The target is the small ribosomal subunit protein uS8c from Pentapetalae.

Target sequence: MGRRILNDALRTIVNAEKRGFASAELKPISNVMASFLQIMKYRGYIKDFEVHDPHRVGRISVQLLGRVKDCRAITYRQDIKAQHIDSYKARMLPTHQWGYVVITTPNGVLDHEEAIRQNVGGQVLGYFY

Starting antibody Fv, with heavy (HC) and light (LC) chains each numbered sequentially: VH: QVQLQESGPGLVKPSETLSLTCTVSGFSDEFEAVHWVRQAPGKGLEWLGVIFGSGSTNYNTPFTSRLTISVDTSKNQFSLKLSSVTAADTAVYYCARRFNNVLDHWGQGTLVTVSS VL: EIVLTQSPDFQSVTPKEKVTITCRASQSVRYLLHWYQQKPDQSPKLLIKHFSTLESGIPSRFSGSGSGTDFTLTINSLEAEDAATYYCQQSYQSPYTFGQGTKLEIK

Every structure and binding effect described here is a computational prediction, not a measurement.

## Step 1: HC Ser56

The first substitution put isoleucine in place of HC Ser56, a CDR-H2 residue with no steady target contact. Predicted affinity fell, and the starting sequence remained the working design. The variant could not be placed confidently on the target, leaving the cause unclear.

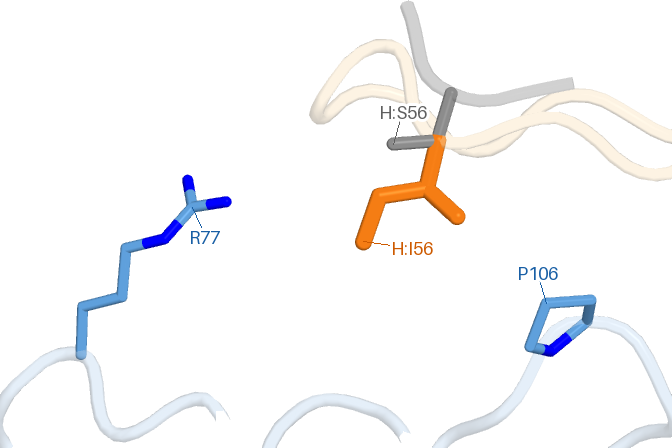
Isoleucine (orange) in place of HC Ser56 (gray), with target Arg77 and Pro106 (blue). Throughout, dashed lines are the polar contacts of just the one model drawn; only those that persist from model to model count as bonds in the text.

## Step 2: HC Phe31

Threonine was tried in place of HC Phe31 in CDR-H1, whose ring lay against target Arg3, Val32 and Leu125. This was predicted to weaken binding and was dropped. No reliable complex emerged; a small polar side chain probably could not cover this partly hydrophobic patch.

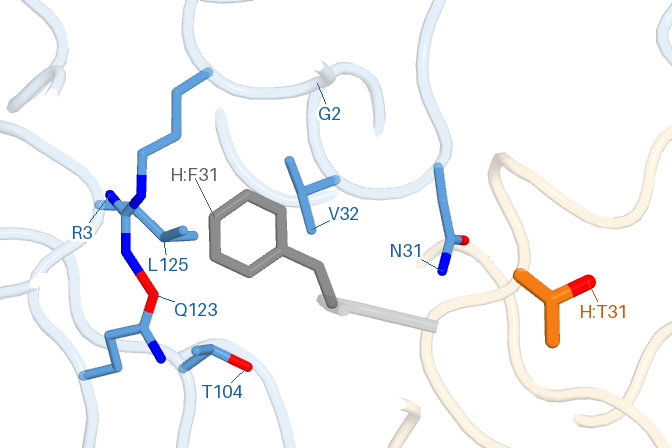
Threonine in place of HC Phe31, overlaid on the earlier pose with target Arg3, Val32 and Leu125.

## Step 3: LC Arg30

Aspartate went in place of LC Arg30 in CDR-L1, which touched target Tyr42 and formed a salt bridge with target Glu114, close to the target's similarly charged Arg117. Predicted affinity was lower, so arginine stayed. The variant's placement was uncertain, but repulsion between aspartate and Glu114 was a plausible cause.

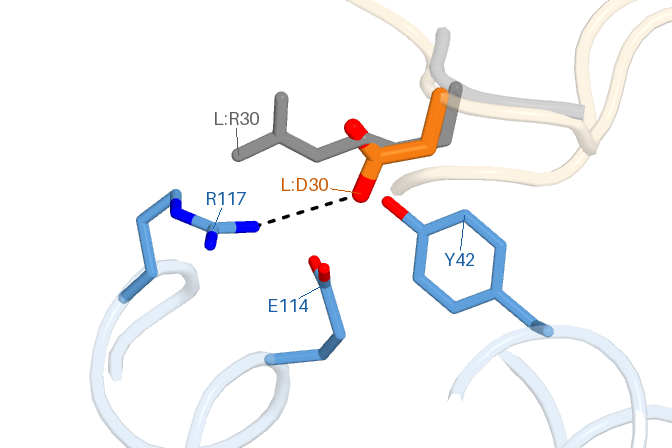
Aspartate in place of LC Arg30, with target Tyr42, Glu114 and Arg117.

## Step 4: HC Ser28

Next came isoleucine in place of HC Ser28, a CDR-H1 residue without lasting target contact. Predicted affinity rose, and the variant became the working design. Isoleucine did not engage the target either, but HC Arg98 gained a backbone hydrogen bond to target Asn31. The benefit may have been indirect, through loop shape.

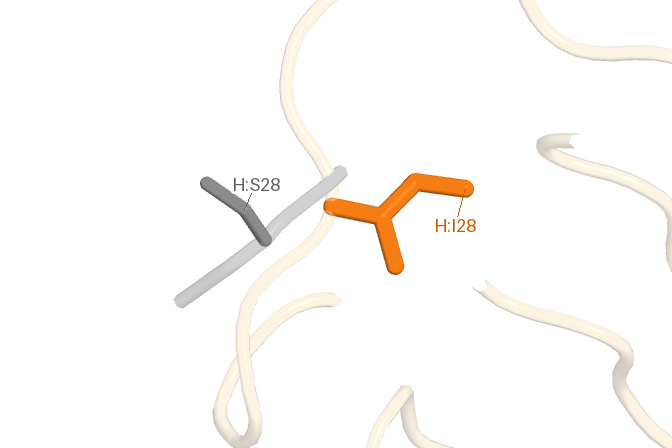
Isoleucine in place of HC Ser28, with no target residue near enough to draw.

## Step 5: LC His50

This step put tyrosine in place of LC His50 in CDR-L2, which rested against target Gln38 and hydrogen-bonded to it. The substitution was predicted to be deleterious and was set aside. The resulting model was unreliable; perhaps the longer ring could not preserve histidine's fit against the glutamine.

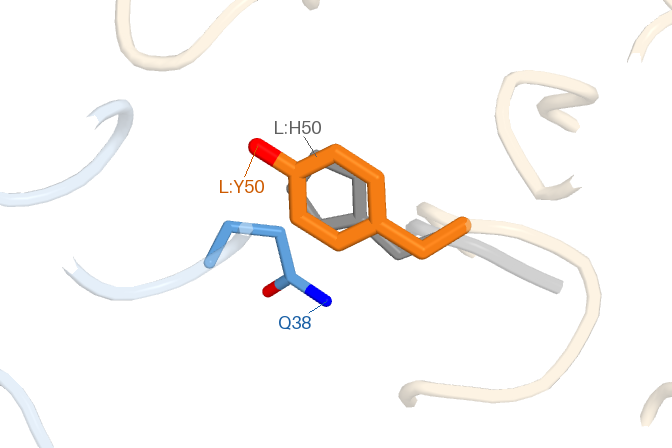
Tyrosine in place of LC His50, with target Gln38.

## Step 6: HC Phe99

Asparagine was tested in place of HC Phe99, a CDR-H3 residue packed against target Asn31 and Ala34. Predicted affinity fell, and phenylalanine was retained. No binding mode was well defined, but a small amide probably could not replace the ring's broad nonpolar surface.

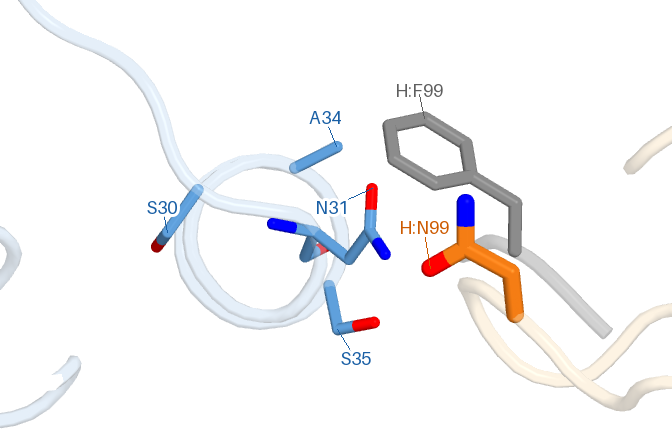
Asparagine in place of HC Phe99, with target Ser30, Asn31, Ala34 and Ser35.

## Step 7: HC Asn100

Histidine went in place of HC Asn100 in CDR-H3. The asparagine touched target Ala34 and hydrogen-bonded to target Gln38 and, through its own backbone, to target Asn31. Predicted affinity was far lower, and histidine was rejected. The complex could not be modelled with confidence; the bulkier ring may have disrupted a snug polar fit.

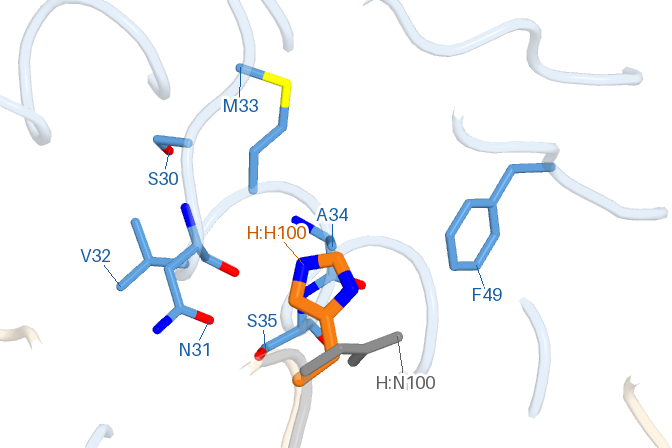
Histidine in place of HC Asn100, overlaid on the earlier pose with target Asn31, Ala34 and Ser35.

## Step 8: HC Glu32

Aspartate was tried in place of HC Glu32 in CDR-H1, which only grazed target Asn31. This was predicted to strengthen binding, and it joined HC Ile28 in the working design. The shorter side chain kept the same charge and the same marginal contact, so the contacts did not explain the gain.

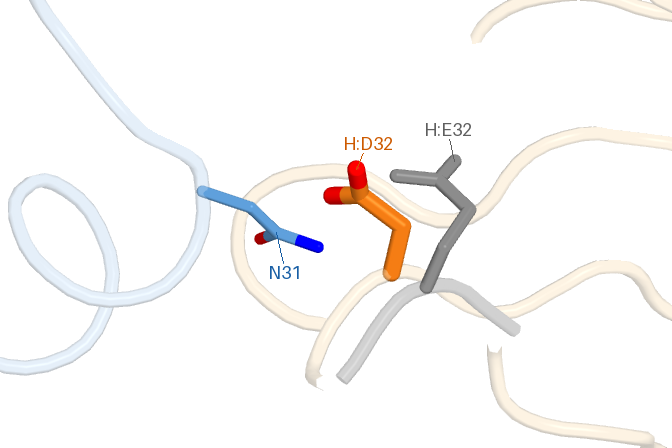
Aspartate in place of HC Glu32, with target Asn31.

## Step 9: LC Gln93

This step put serine in place of LC Gln93 in CDR-L3, which brushed target Asn107 and Gln118. The substitution was predicted to be neutral and was not carried forward. Serine touched the same residues just as lightly, suggesting that glutamine's extra length contributed little.

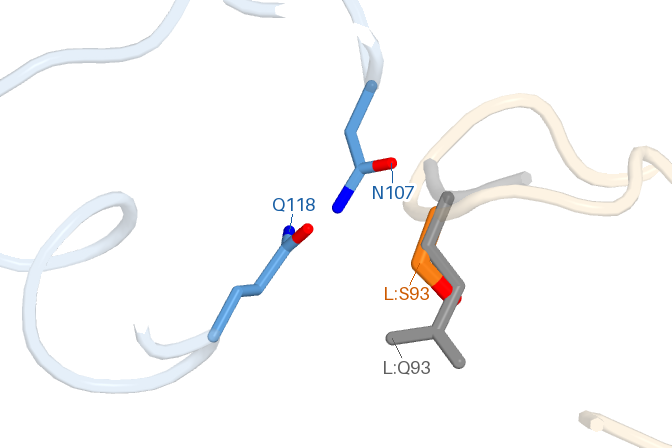
Serine in place of LC Gln93, with target Asn107 and Gln118.

## Step 10: LC Tyr31

Phenylalanine went in place of LC Tyr31 in CDR-L1, which lay against target Gln38 and Tyr42. Predicted affinity was lower, so tyrosine stayed. The new ring kept both contacts. The missing hydroxyl therefore seemed to matter, although no hydrogen bond to the target accounted for its role.

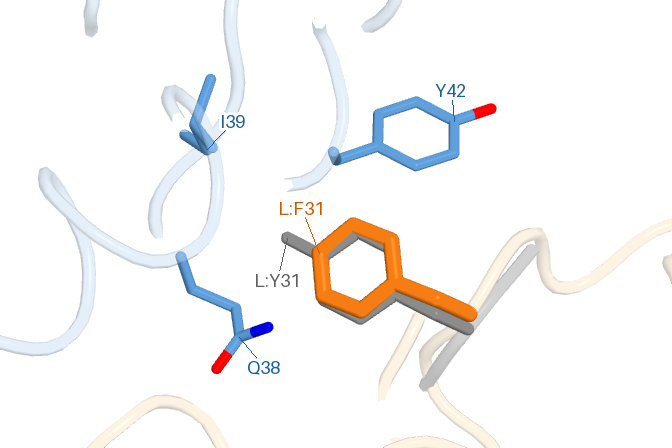
Phenylalanine in place of LC Tyr31, with target Gln38, Ile39 and Tyr42.

## Step 11: HC Arg98

Asparagine was tested in place of HC Arg98 in CDR-H3, whose backbone hydrogen-bonded to target Asn31. The substitution was predicted to be beneficial and entered the working design. That backbone bond persisted. Elsewhere, HC Asn58 gained a hydrogen bond to the backbone of target Pro106, while HC Asn101 lost its bond to the backbone of target Val109. The smaller, uncharged residue may have let the antibody settle differently.

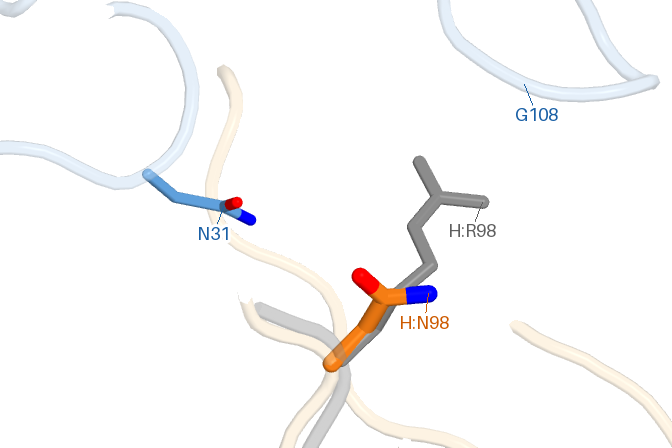
Asparagine in place of HC Arg98, with target Asn31 and Gly108.

## Step 12: HC Ser56

Isoleucine was again put in place of HC Ser56, which still lacked steady target contact. It was predicted to be neutral, and serine remained. Isoleucine and HC Phe52 both packed against target Pro106, and HC Asn58 hydrogen-bonded to target Asn107, but LC Arg30 came near the positive target Arg43, possibly offsetting these gains. The contrast with step 1 suggested that the surrounding sequence shaped this substitution's effect.

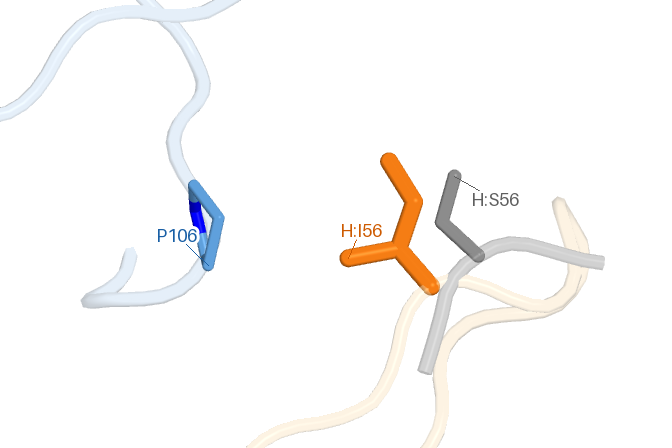
Isoleucine in place of HC Ser56, with target Pro106.

## Step 13: HC Asn100

Next came arginine in place of HC Asn100, which sat against target Ala34 and Gln38 and retained its hydrogen bonds to target Asn31 and Gln38. Predicted affinity fell sharply, and asparagine was kept. No trustworthy arrangement emerged. Like histidine, arginine was probably too large for the space beside the target helix.

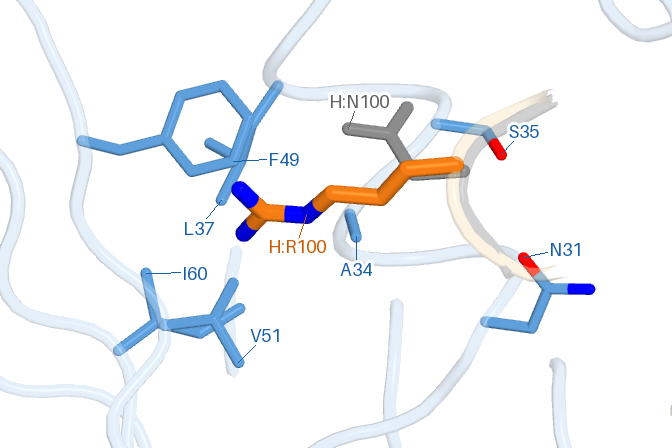
Arginine in place of HC Asn100, overlaid on the earlier pose with target Ala34, Leu37, Phe49 and Val51.

## Step 14: HC Phe99

Tyrosine went in place of HC Phe99, which by now contacted target Ser30, Asn31, Ala34 and Val51. This was predicted to weaken binding greatly and was discarded. The geometry was uncertain, but the added hydroxyl may have lacked room or a polar partner. Together with step 6, this pointed to a need for a nonpolar ring.

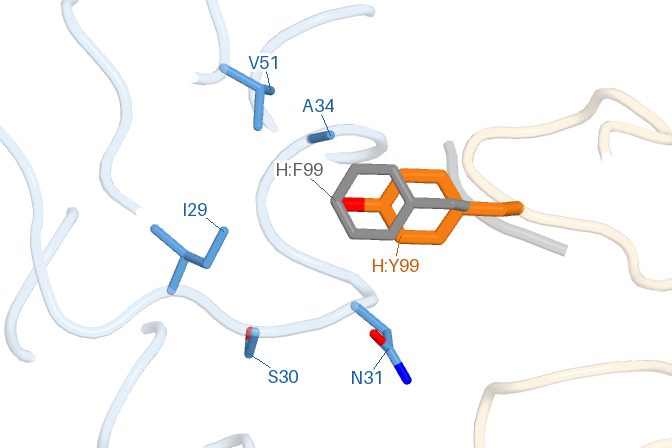
Tyrosine in place of HC Phe99, with target Ile29, Ser30, Asn31, Ala34 and Val51.

## Step 15: LC Arg30

Serine was tried in place of LC Arg30, still salt-bridged to target Glu114 and near target Arg117. Predicted affinity was about the same, and the working design stood. Serine hydrogen-bonded to target Tyr42. That bond, with relief from repulsion by Arg117, may have balanced the lost salt bridge.

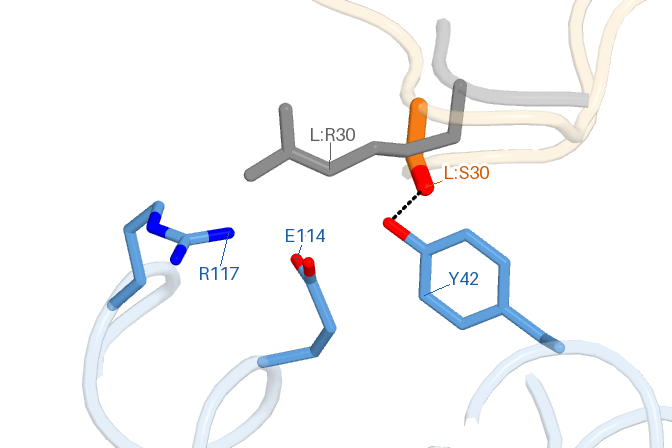
Serine in place of LC Arg30, with target Tyr42, Glu114 and Arg117.

## Step 16: LC Arg30

Lysine went in place of LC Arg30, which paired with target Glu114 beside target Arg117. The substitution was predicted to be neutral and was not adopted. Lysine only skimmed target Tyr42 and Glu114. The salt bridge thus appeared dispensable, and aspartate's earlier penalty more likely reflected its negative charge.

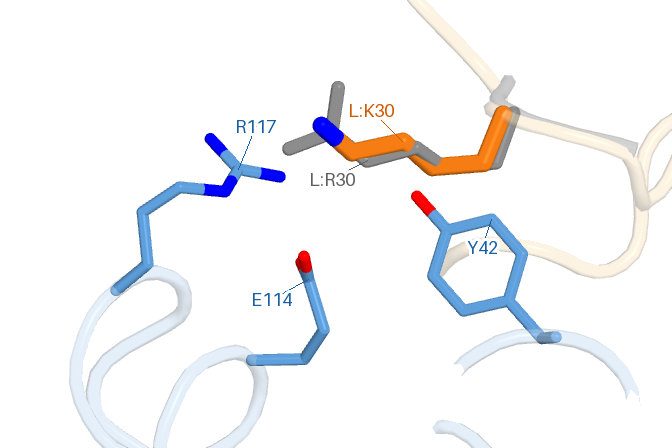
Lysine in place of LC Arg30, with target Tyr42, Glu114 and Arg117.

## The final design and what the predictions favored

The best design was that of step 11, combining isoleucine in place of HC Ser28, aspartate in place of HC Glu32 and asparagine in place of HC Arg98. Its predicted affinity was far higher than the starting design's, and its interface was modelled with moderate confidence.

Final sequence: VH: QVQLQESGPGLVKPSETLSLTCTVSGFIDEFDAVHWVRQAPGKGLEWLGVIFGSGSTNYNTPFTSRLTISVDTSKNQFSLKLSSVTAADTAVYYCARNFNNVLDHWGQGTLVTVSS VL: EIVLTQSPDFQSVTPKEKVTITCRASQSVRYLLHWYQQKPDQSPKLLIKHFSTLESGIPSRFSGSGSGTDFTLTINSLEAEDAATYYCQQSYQSPYTFGQGTKLEIK

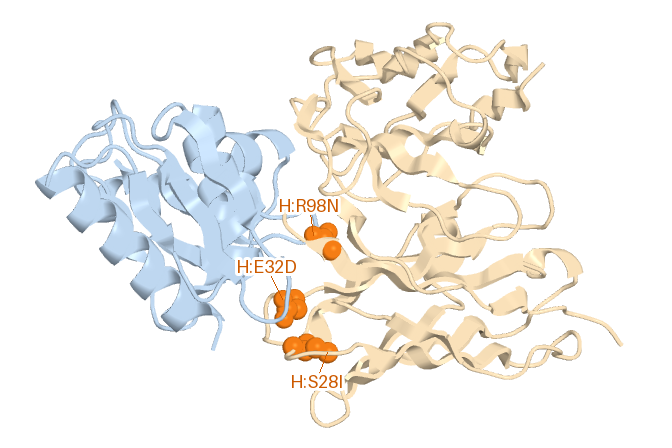
The final complex, with the target pale blue, the antibody pale orange and the substituted side chains as orange spheres.

The predictions favored nonpolar rings at HC 31, against target Arg3, Val32 and Leu125, and at HC 99, against target Ala34 and Val51. Around target Gln38, they preferred a compact asparagine at HC 100, histidine at LC 50 and tyrosine at LC 31. HC Asn58, by target Pro106, and LC Tyr92, by target Glu114 and Gln118, also supported the modelled interface but were never varied.

Predicted gains came where side chains had little direct target contact: isoleucine at HC 28, aspartate at HC 32 and asparagine at HC 98. LC 93 tolerated serine, and LC 30 serine or lysine. The predictions argued against a negative charge at LC 30, extra bulk at HC 100 or LC 50, more polar replacements for HC Phe31 or Phe99, and removing the hydroxyl of LC Tyr31.